# Reshaping an antibody interface against an aminopeptidase

The target was an aminopeptidase, possibly a single domain of it. Its site combined helices bearing hydrophobic and basic side chains with loops rich in acidic ones.

Target sequence: MRKDKKQVIGDEIGDAQIKLFLDFEPVDATSPSLHKLIKAYRGLRIDDFERFLTFFVEAGLDLDGKDEHGNDFVALIKDQRNAADYIELIEKARG

Starting antibody Fv: VH: QVQLVQSGAEVKKPGASVKVSCKASGYSSGLNFMNWVRQAPGQGLEWMGEILLVSGATYYDEKFQGRVTMTRDTSISTAYMELSRLRSDDTAVYYCAREIDDGQDSDEYWGQGTTVTVSS VL: DIQMTQSPSFLSASVGDRVTITCRASNIISNFLAWYQQKPEKAPKRLIYKASNLESGVPSRFSGSGSGTEFTLTISSLQPEDFATYYCQQDLGPPLTFGQGTKLEIK

Binder residues carry the prefix H: (heavy chain) or L: (light chain), and target residues carry none. Numbering is sequential along each chain and follows no antibody scheme. Every structure and binding effect described here was predicted by computation, not measured.

In the starting model, the heavy chain lay against Leu20, Phe21 and Phe24 and the basic pair Lys39 and Arg42. The light chain covered Ile38, Leu76 and the loop around Asp28. Each mutant was built on and compared with the current lead, the best design so far, which at first was the starting Fv.

## 1. H:D101N and L:N31F

H:Asp101 in CDR-H3 rested against Phe24, and L:Asn31 in CDR-L1 formed a hydrogen bond with Asp28. With both replaced, predicted binding was much weaker, and the starting design remained the lead.

The mutant could not be placed reliably on the target, so its contacts offered no explanation. Phenylalanine cannot reproduce the hydrogen bond to Asp28, which may have mattered, but the two substitutions were not separated.

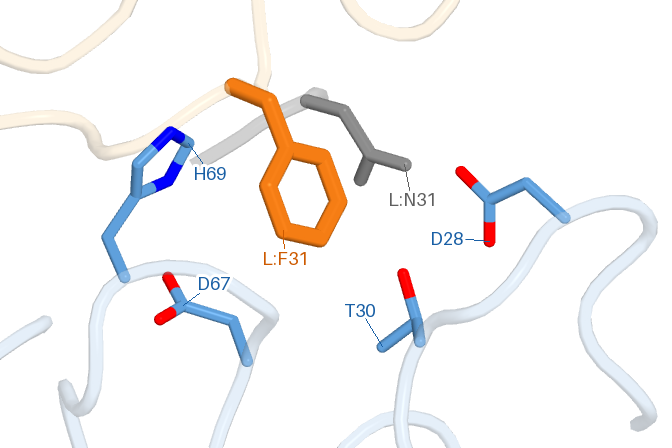
L:N31F is shown near Asp28, Thr30, Asp67 and His69, with the old side chain in gray, the new one in orange and target residues in blue. Each close-up shows one of several predicted models, with close polar atoms joined by dashes; the description keeps to bonds found in a majority of the models.

## 2. H:F33Q

The ring of H:Phe33 in CDR-H1 lay against Arg42 and Gly43. The glutamine mutant was expected to be a stronger binder and became the current lead.

H:Gln33 still leaned on Arg42 and added a hydrogen bond to its backbone. The binder shifted, bringing H:Leu52 onto Leu44 and H:Val54 onto Ile13, while H:Tyr59 lost its hydrogen bonds to Arg81 and Asn82 and H:Glu99 its salt bridge to Arg42. The backbone bond and new hydrophobic contacts probably outweighed those losses.

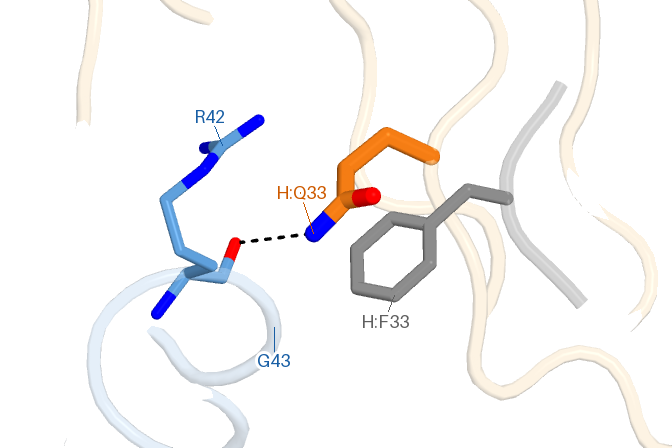
H:F33Q is shown beside target residues Arg42 and Gly43.

## 3. H:L31D and H:T58F

H:Leu31 in CDR-H1 sat on the patch formed by Leu20, Phe21 and Phe24, while H:Thr58 in CDR-H2 hydrogen-bonded to the backbone of Val8. Predicted binding was weaker for this pair, which was not kept.

Neither new residue held a stable contact, although L:Asp91 gained a backbone hydrogen bond to Arg42 as the binder moved. Aspartate is costly to strip of water beside a hydrophobic patch, and the bond to Val8 was also gone. Either loss could have contributed.

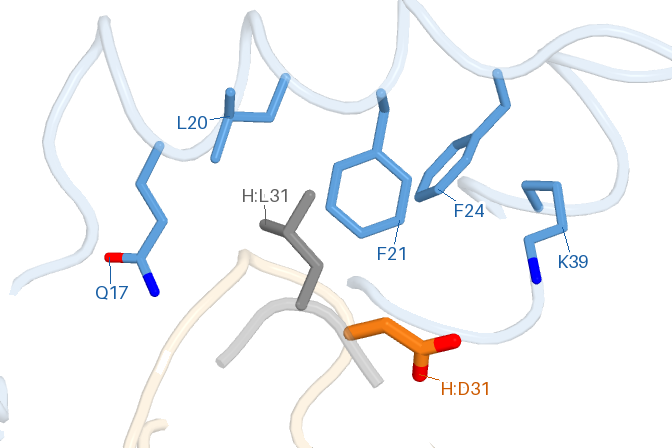
H:L31D is shown with target residues Gln17, Leu20, Phe21, Phe24 and Lys39.

## 4. H:E99D and L:G93M

H:Glu99 in CDR-H3 formed a salt bridge with Lys39, and L:Gly93 in CDR-L3 only grazed Tyr41, Arg42 and Gln80. This mutant was expected to be a much weaker binder, so the lead stood.

H:Asp99, shorter by a methylene, had no lasting partner. L:Met93 pressed against Tyr41, Ile77 and Gln80. In the shifted complex, H:Leu52 traded Leu44 for Phe21 and H:Val54 left Ile13. The shorter acid may have fallen out of reach of Lys39, or the bulky methionine may have displaced the binder.

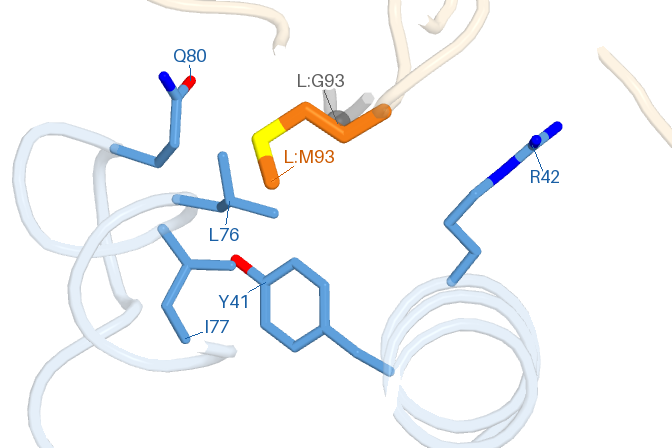
L:G93M is shown among target residues Tyr41, Arg42, Leu76, Ile77 and Gln80.

## 5. H:L31E and L:N27I

Glutamate replaced H:Leu31 on the Leu20, Phe21 and Phe24 patch, and isoleucine replaced L:Asn27, a CDR-L1 residue hydrogen-bonded to Asp79. The result was weaker predicted binding, and both substitutions were dropped.

H:Glu31 retained contact with Phe21 alone, and L:Ile27 merely brushed Asp79, though L:Ser67 gained packing against His69. Both acids tried at H:31 had given up hydrophobic contact, suggesting a preference for a nonpolar side chain, but neither was tested alone.

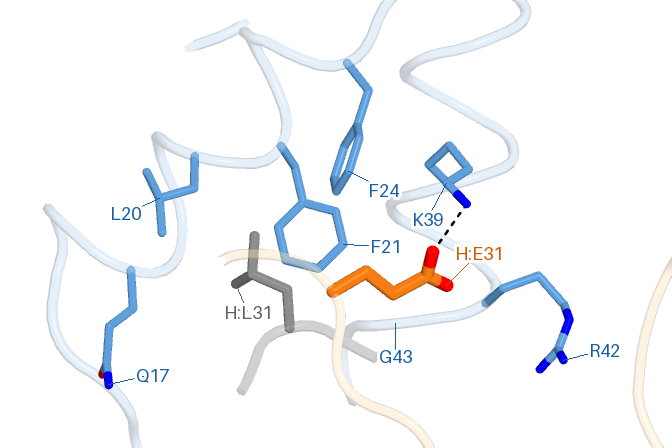
H:L31E is shown with nearby target residues, including Leu20, Phe21 and Phe24.

## 6. H:A57D

H:Ala57 in CDR-H2 made only glancing contact with Val8, Gly10 and Arg45. Predicted binding was about the same with aspartate, and the current lead was retained.

H:Asp57 settled against Arg45 and formed a salt bridge with it, and the binder shifted. The attraction may only have repaid the cost of removing water from the charges, as is common for surface salt bridges.

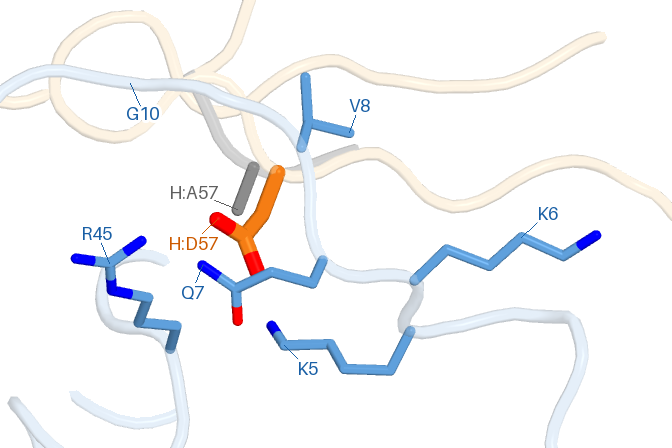
H:A57D is shown with nearby target residues, including Val8, Gly10 and Arg45.

## 7. H:L52I and H:S55T

In CDR-H2, H:Leu52 touched Gly43 and Leu44, and H:Ser55 shared a backbone-to-backbone hydrogen bond with Asp11. The double mutant was expected to be a weaker binder and was set aside.

H:Ile52 scarcely reached Arg42 and Gly43, while H:Thr55 met Ile13 but lost the bond to Asp11. The binder moved, and H:Gln33 and L:Asp91 gained hydrogen bonds to Arg42. Both new side chains branch next to the backbone, which may have spoiled the fit of the loop.

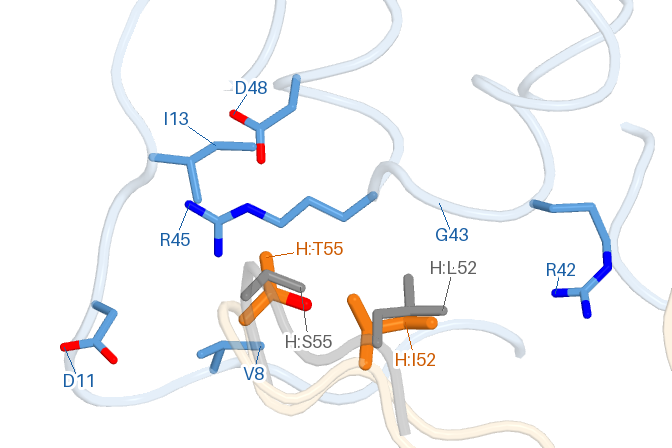
H:S55T and H:L52I are shown with target residues including Asp11, Ile13, Arg42 and Gly43.

## 8. L:K50R and L:L92Y

L:Lys50 in CDR-L2 made a salt bridge with Asp28 and a hydrogen bond with His35. L:Leu92 in CDR-L3 nestled against Ile38 and Leu76. Replacing them made predicted binding much weaker, and the lead was unchanged.

L:Arg50 kept the salt bridge but lost His35. L:Tyr92 left Ile38 to lie along Leu76, Ile77 and Gln80, hydrogen-bonding to the backbone of Leu76 and Ile77. The binder shifted and H:Leu52 came off Leu44, so the larger side chains may have forced a poorer overall fit.

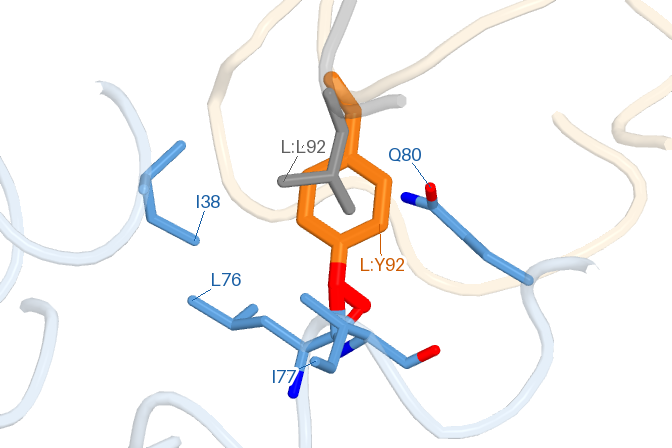
L:L92Y is shown with target residues Ile38, Leu76, Ile77 and Gln80.

## 9. L:L92F

This mutant changed only L:Leu92, the partner of Ile38 and Leu76. It was expected to be a much weaker binder, and leucine stayed.

L:Phe92 kept both partners and added Ile77 and Gln80, so the contacts did not explain the result. Together with the tyrosine mutant, it suggested that a rigid aromatic ring suited this spot less well than leucine, despite touching more of the target.

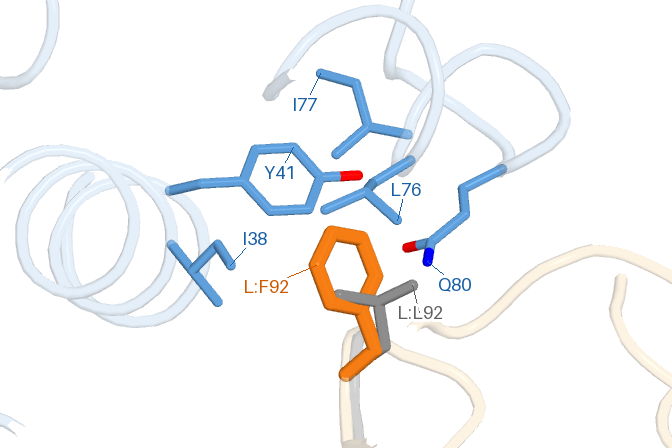
L:L92F is shown with target residues Ile38, Tyr41, Leu76, Ile77 and Gln80.

## 10. H:L52Y, L:Y49L and L:D91Q

H:Leu52 rested on Gly43 and Leu44. The framework residue L:Tyr49 lightly touched Val27, as L:Asp91 in CDR-L3 did Arg42. Predicted binding came out weaker, and none of the three substitutions was carried forward.

H:Tyr52 lay on Arg42 and Gly43, L:Leu49 remained marginal, and L:Gln91 made a backbone hydrogen bond to Arg42. The shifted binder also gained hydrogen bonds through H:Gln33 and H:Ser55. Losing Leu44, or an acid near the basic helix, may have offset these gains, but the contacts gave no clear cause.

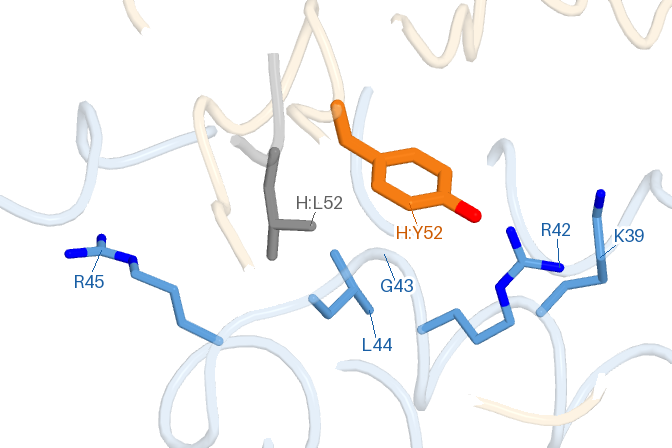
H:L52Y is shown beside target residues Lys39, Arg42, Gly43, Leu44 and Arg45.

## 11. L:I28L, L:S30F and L:F32N

All three positions lay in CDR-L1. L:Ile28 skimmed Asn71 and Leu76, L:Ser30 hydrogen-bonded to Asp67 and touched Leu76, and L:Phe32 covered Ile38. The mutant was expected to be a much weaker binder and was discarded.

No dependable model of the complex emerged. A bulky ring in place of the hydroxyl facing Asp67, and an amide in place of the ring on Ile38, were both plausible mismatches.

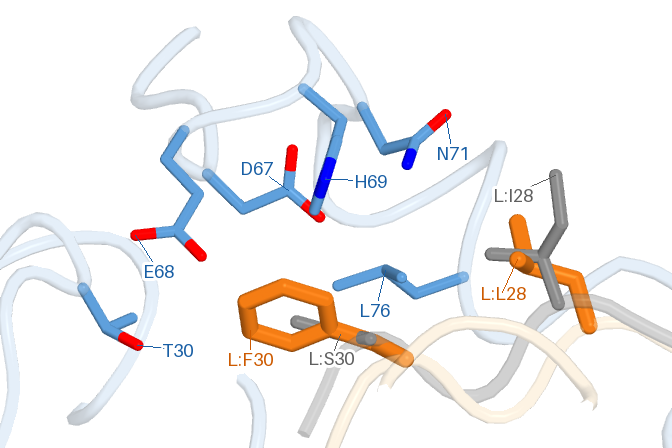
L:S30F and L:I28L are shown with target residues including Asp67, His69, Asn71 and Leu76.

## 12. H:Q33F and H:D101F

H:Gln33 lay against Arg42 and bonded to its backbone, while H:Asp101 touched Phe24 and, in this lead, formed a salt bridge with Lys39. With phenylalanine at both positions, predicted binding was stronger, and the mutant became the current lead.

H:Phe33 again covered Arg42 and Gly43, and H:Phe101 met Phe24. As the binder shifted, H:Glu99 regained its salt bridge to Arg42, H:Glu50 packed against Arg42 and H:Ser55 reached Ile13. H:Leu52 left Leu44, and H:Val54 left Ile13.

Because H:33 had reverted, this lead differed from the start only by H:D101F, which therefore accounted for its advantage over the start. An aromatic ring was probably a better neighbor for Phe24 than a carboxylate. Whether the reversion itself helped was not tested.

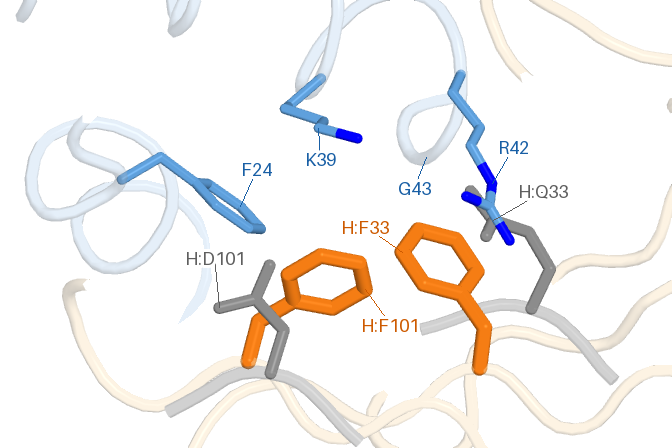
H:D101F and H:Q33F are shown with target residues Phe24, Lys39, Arg42 and Gly43.

## 13. H:Q104Y

H:Gln104 in CDR-H3 leaned on Glu25. Tyrosine left predicted binding essentially unchanged and was not adopted.

H:Tyr104 made the same contact, while L:Lys50 lost its hydrogen bond to His35. The larger ring apparently found nothing more to engage on this part of the loop.

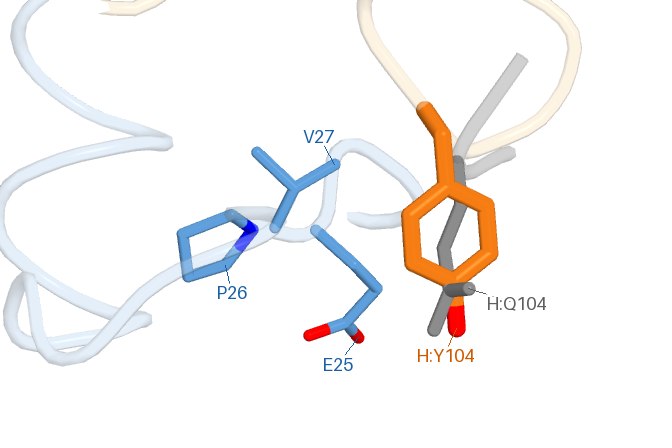
H:Q104Y is shown beside target residues Glu25, Pro26 and Val27.

## 14. H:A57D, H:Q104N and L:K50H

H:Ala57 just grazed Gly10, and H:Gln104 rested on Glu25. L:Lys50 touched Val27, formed a salt bridge with Asp28 and hydrogen-bonded to Thr30 and His35. The triple mutant was expected to be a stronger binder and took over as the current lead.

H:Asp57 bonded to the backbone of Gly10 and paired with Arg45, although it sat near the like charge of Asp48. H:Asn104 had only faint contact with Glu25 and Val27. L:His50 hydrogen-bonded to Asp28 and lay against Thr30 and His35, and L:Asp91 gained a salt bridge with Lys39.

The new charge pairs and the fit of the histidine ring may all have helped. No substitution could be credited alone, and H:A57D by itself had been neutral in an earlier lead.

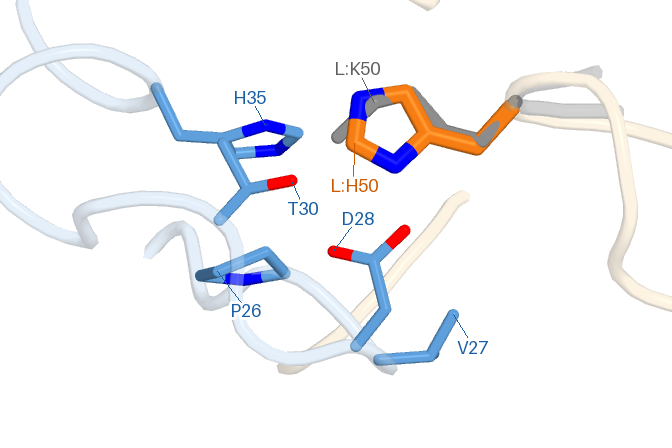
L:K50H is shown with target residues Pro26, Val27, Asp28, Thr30 and His35.

## 15. H:E99Q and L:N31S

H:Glu99 formed a salt bridge with Arg42, and L:Asn31 hydrogen-bonded to Asp28 and Thr30. Predicted binding was weaker after these substitutions, so the lead held.

H:Gln99 offered Arg42 only a neutral hydrogen bond, and the shorter L:Ser31 hardly reached Asp28. L:His50 gained contact with Val27 and a hydrogen bond to Thr30, apparently too little to make up for the lost charge pair, the lost loop bonds, or both.

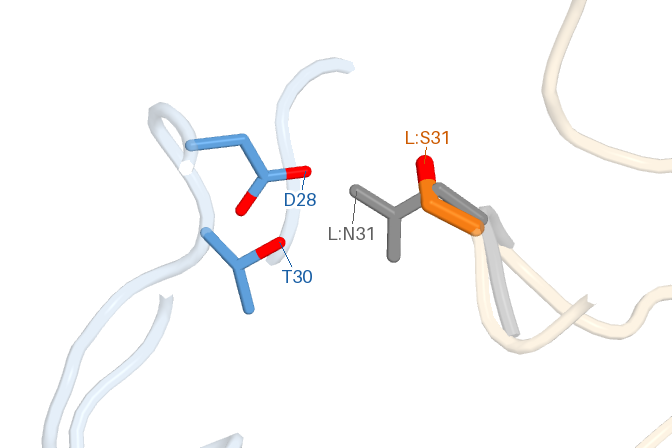
L:N31S is shown beside target residues Asp28 and Thr30.

## The resulting design

The best design overall was mutant 14: VH: QVQLVQSGAEVKKPGASVKVSCKASGYSSGLNFMNWVRQAPGQGLEWMGEILLVSGDTYYDEKFQGRVTMTRDTSISTAYMELSRLRSDDTAVYYCAREIFDGNDSDEYWGQGTTVTVSS VL: DIQMTQSPSFLSASVGDRVTITCRASNIISNFLAWYQQKPEKAPKRLIYHASNLESGVPSRFSGSGSGTEFTLTISSLQPEDFATYYCQQDLGPPLTFGQGTKLEIK

It carried H:A57D, H:D101F, H:Q104N and L:K50H. Its predicted binding was much stronger than that of the start, and its interface was modelled with confidence.

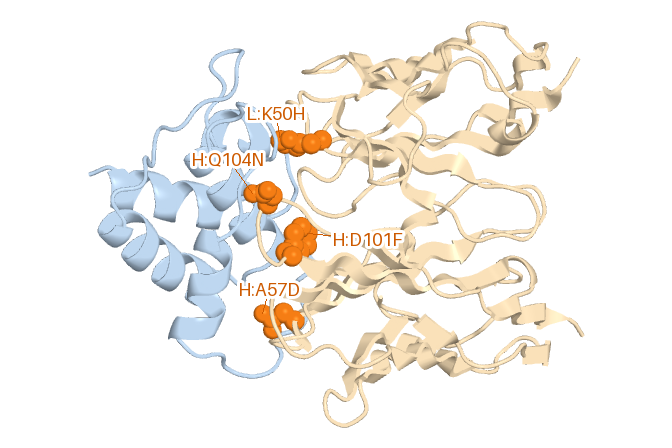
The whole final complex is shown with the target in pale blue, the binder in pale orange and the side chains that differ from the start as orange spheres.

## What the predictions favored for this target

The predictions favored nonpolar side chains on both hydrophobic patches: H:Leu31 and H:Phe101 around Phe24, and L:Phe32 and L:Leu92 around Ile38. The clearest evidence was for phenylalanine over aspartate at H:101 and for leucine over phenylalanine at L:92.

Acids faced the basic residues in the best model, with H:Glu50 and H:Glu99 at Arg42, L:Asp91 at Lys39 and H:Asp57 at Arg45. Beside Arg42, H:33 accommodated phenylalanine or glutamine. The acidic loops were met by compact hydrogen-bonding side chains, L:Asn31 and L:His50 at Asp28 and L:Ser30 at Asp67, while H:Ser55 and H:Thr58 held the backbone of Asp11 and Val8.

The predictions argued most directly against an aromatic ring at L:92. With less certainty, since these substitutions came in combinations, they also disfavored an acid at H:31, a shortened or neutralized H:Glu99, isoleucine or tyrosine at H:52, and bulky hydrophobic residues in place of L:Gly93 or the polar side chains of CDR-L1.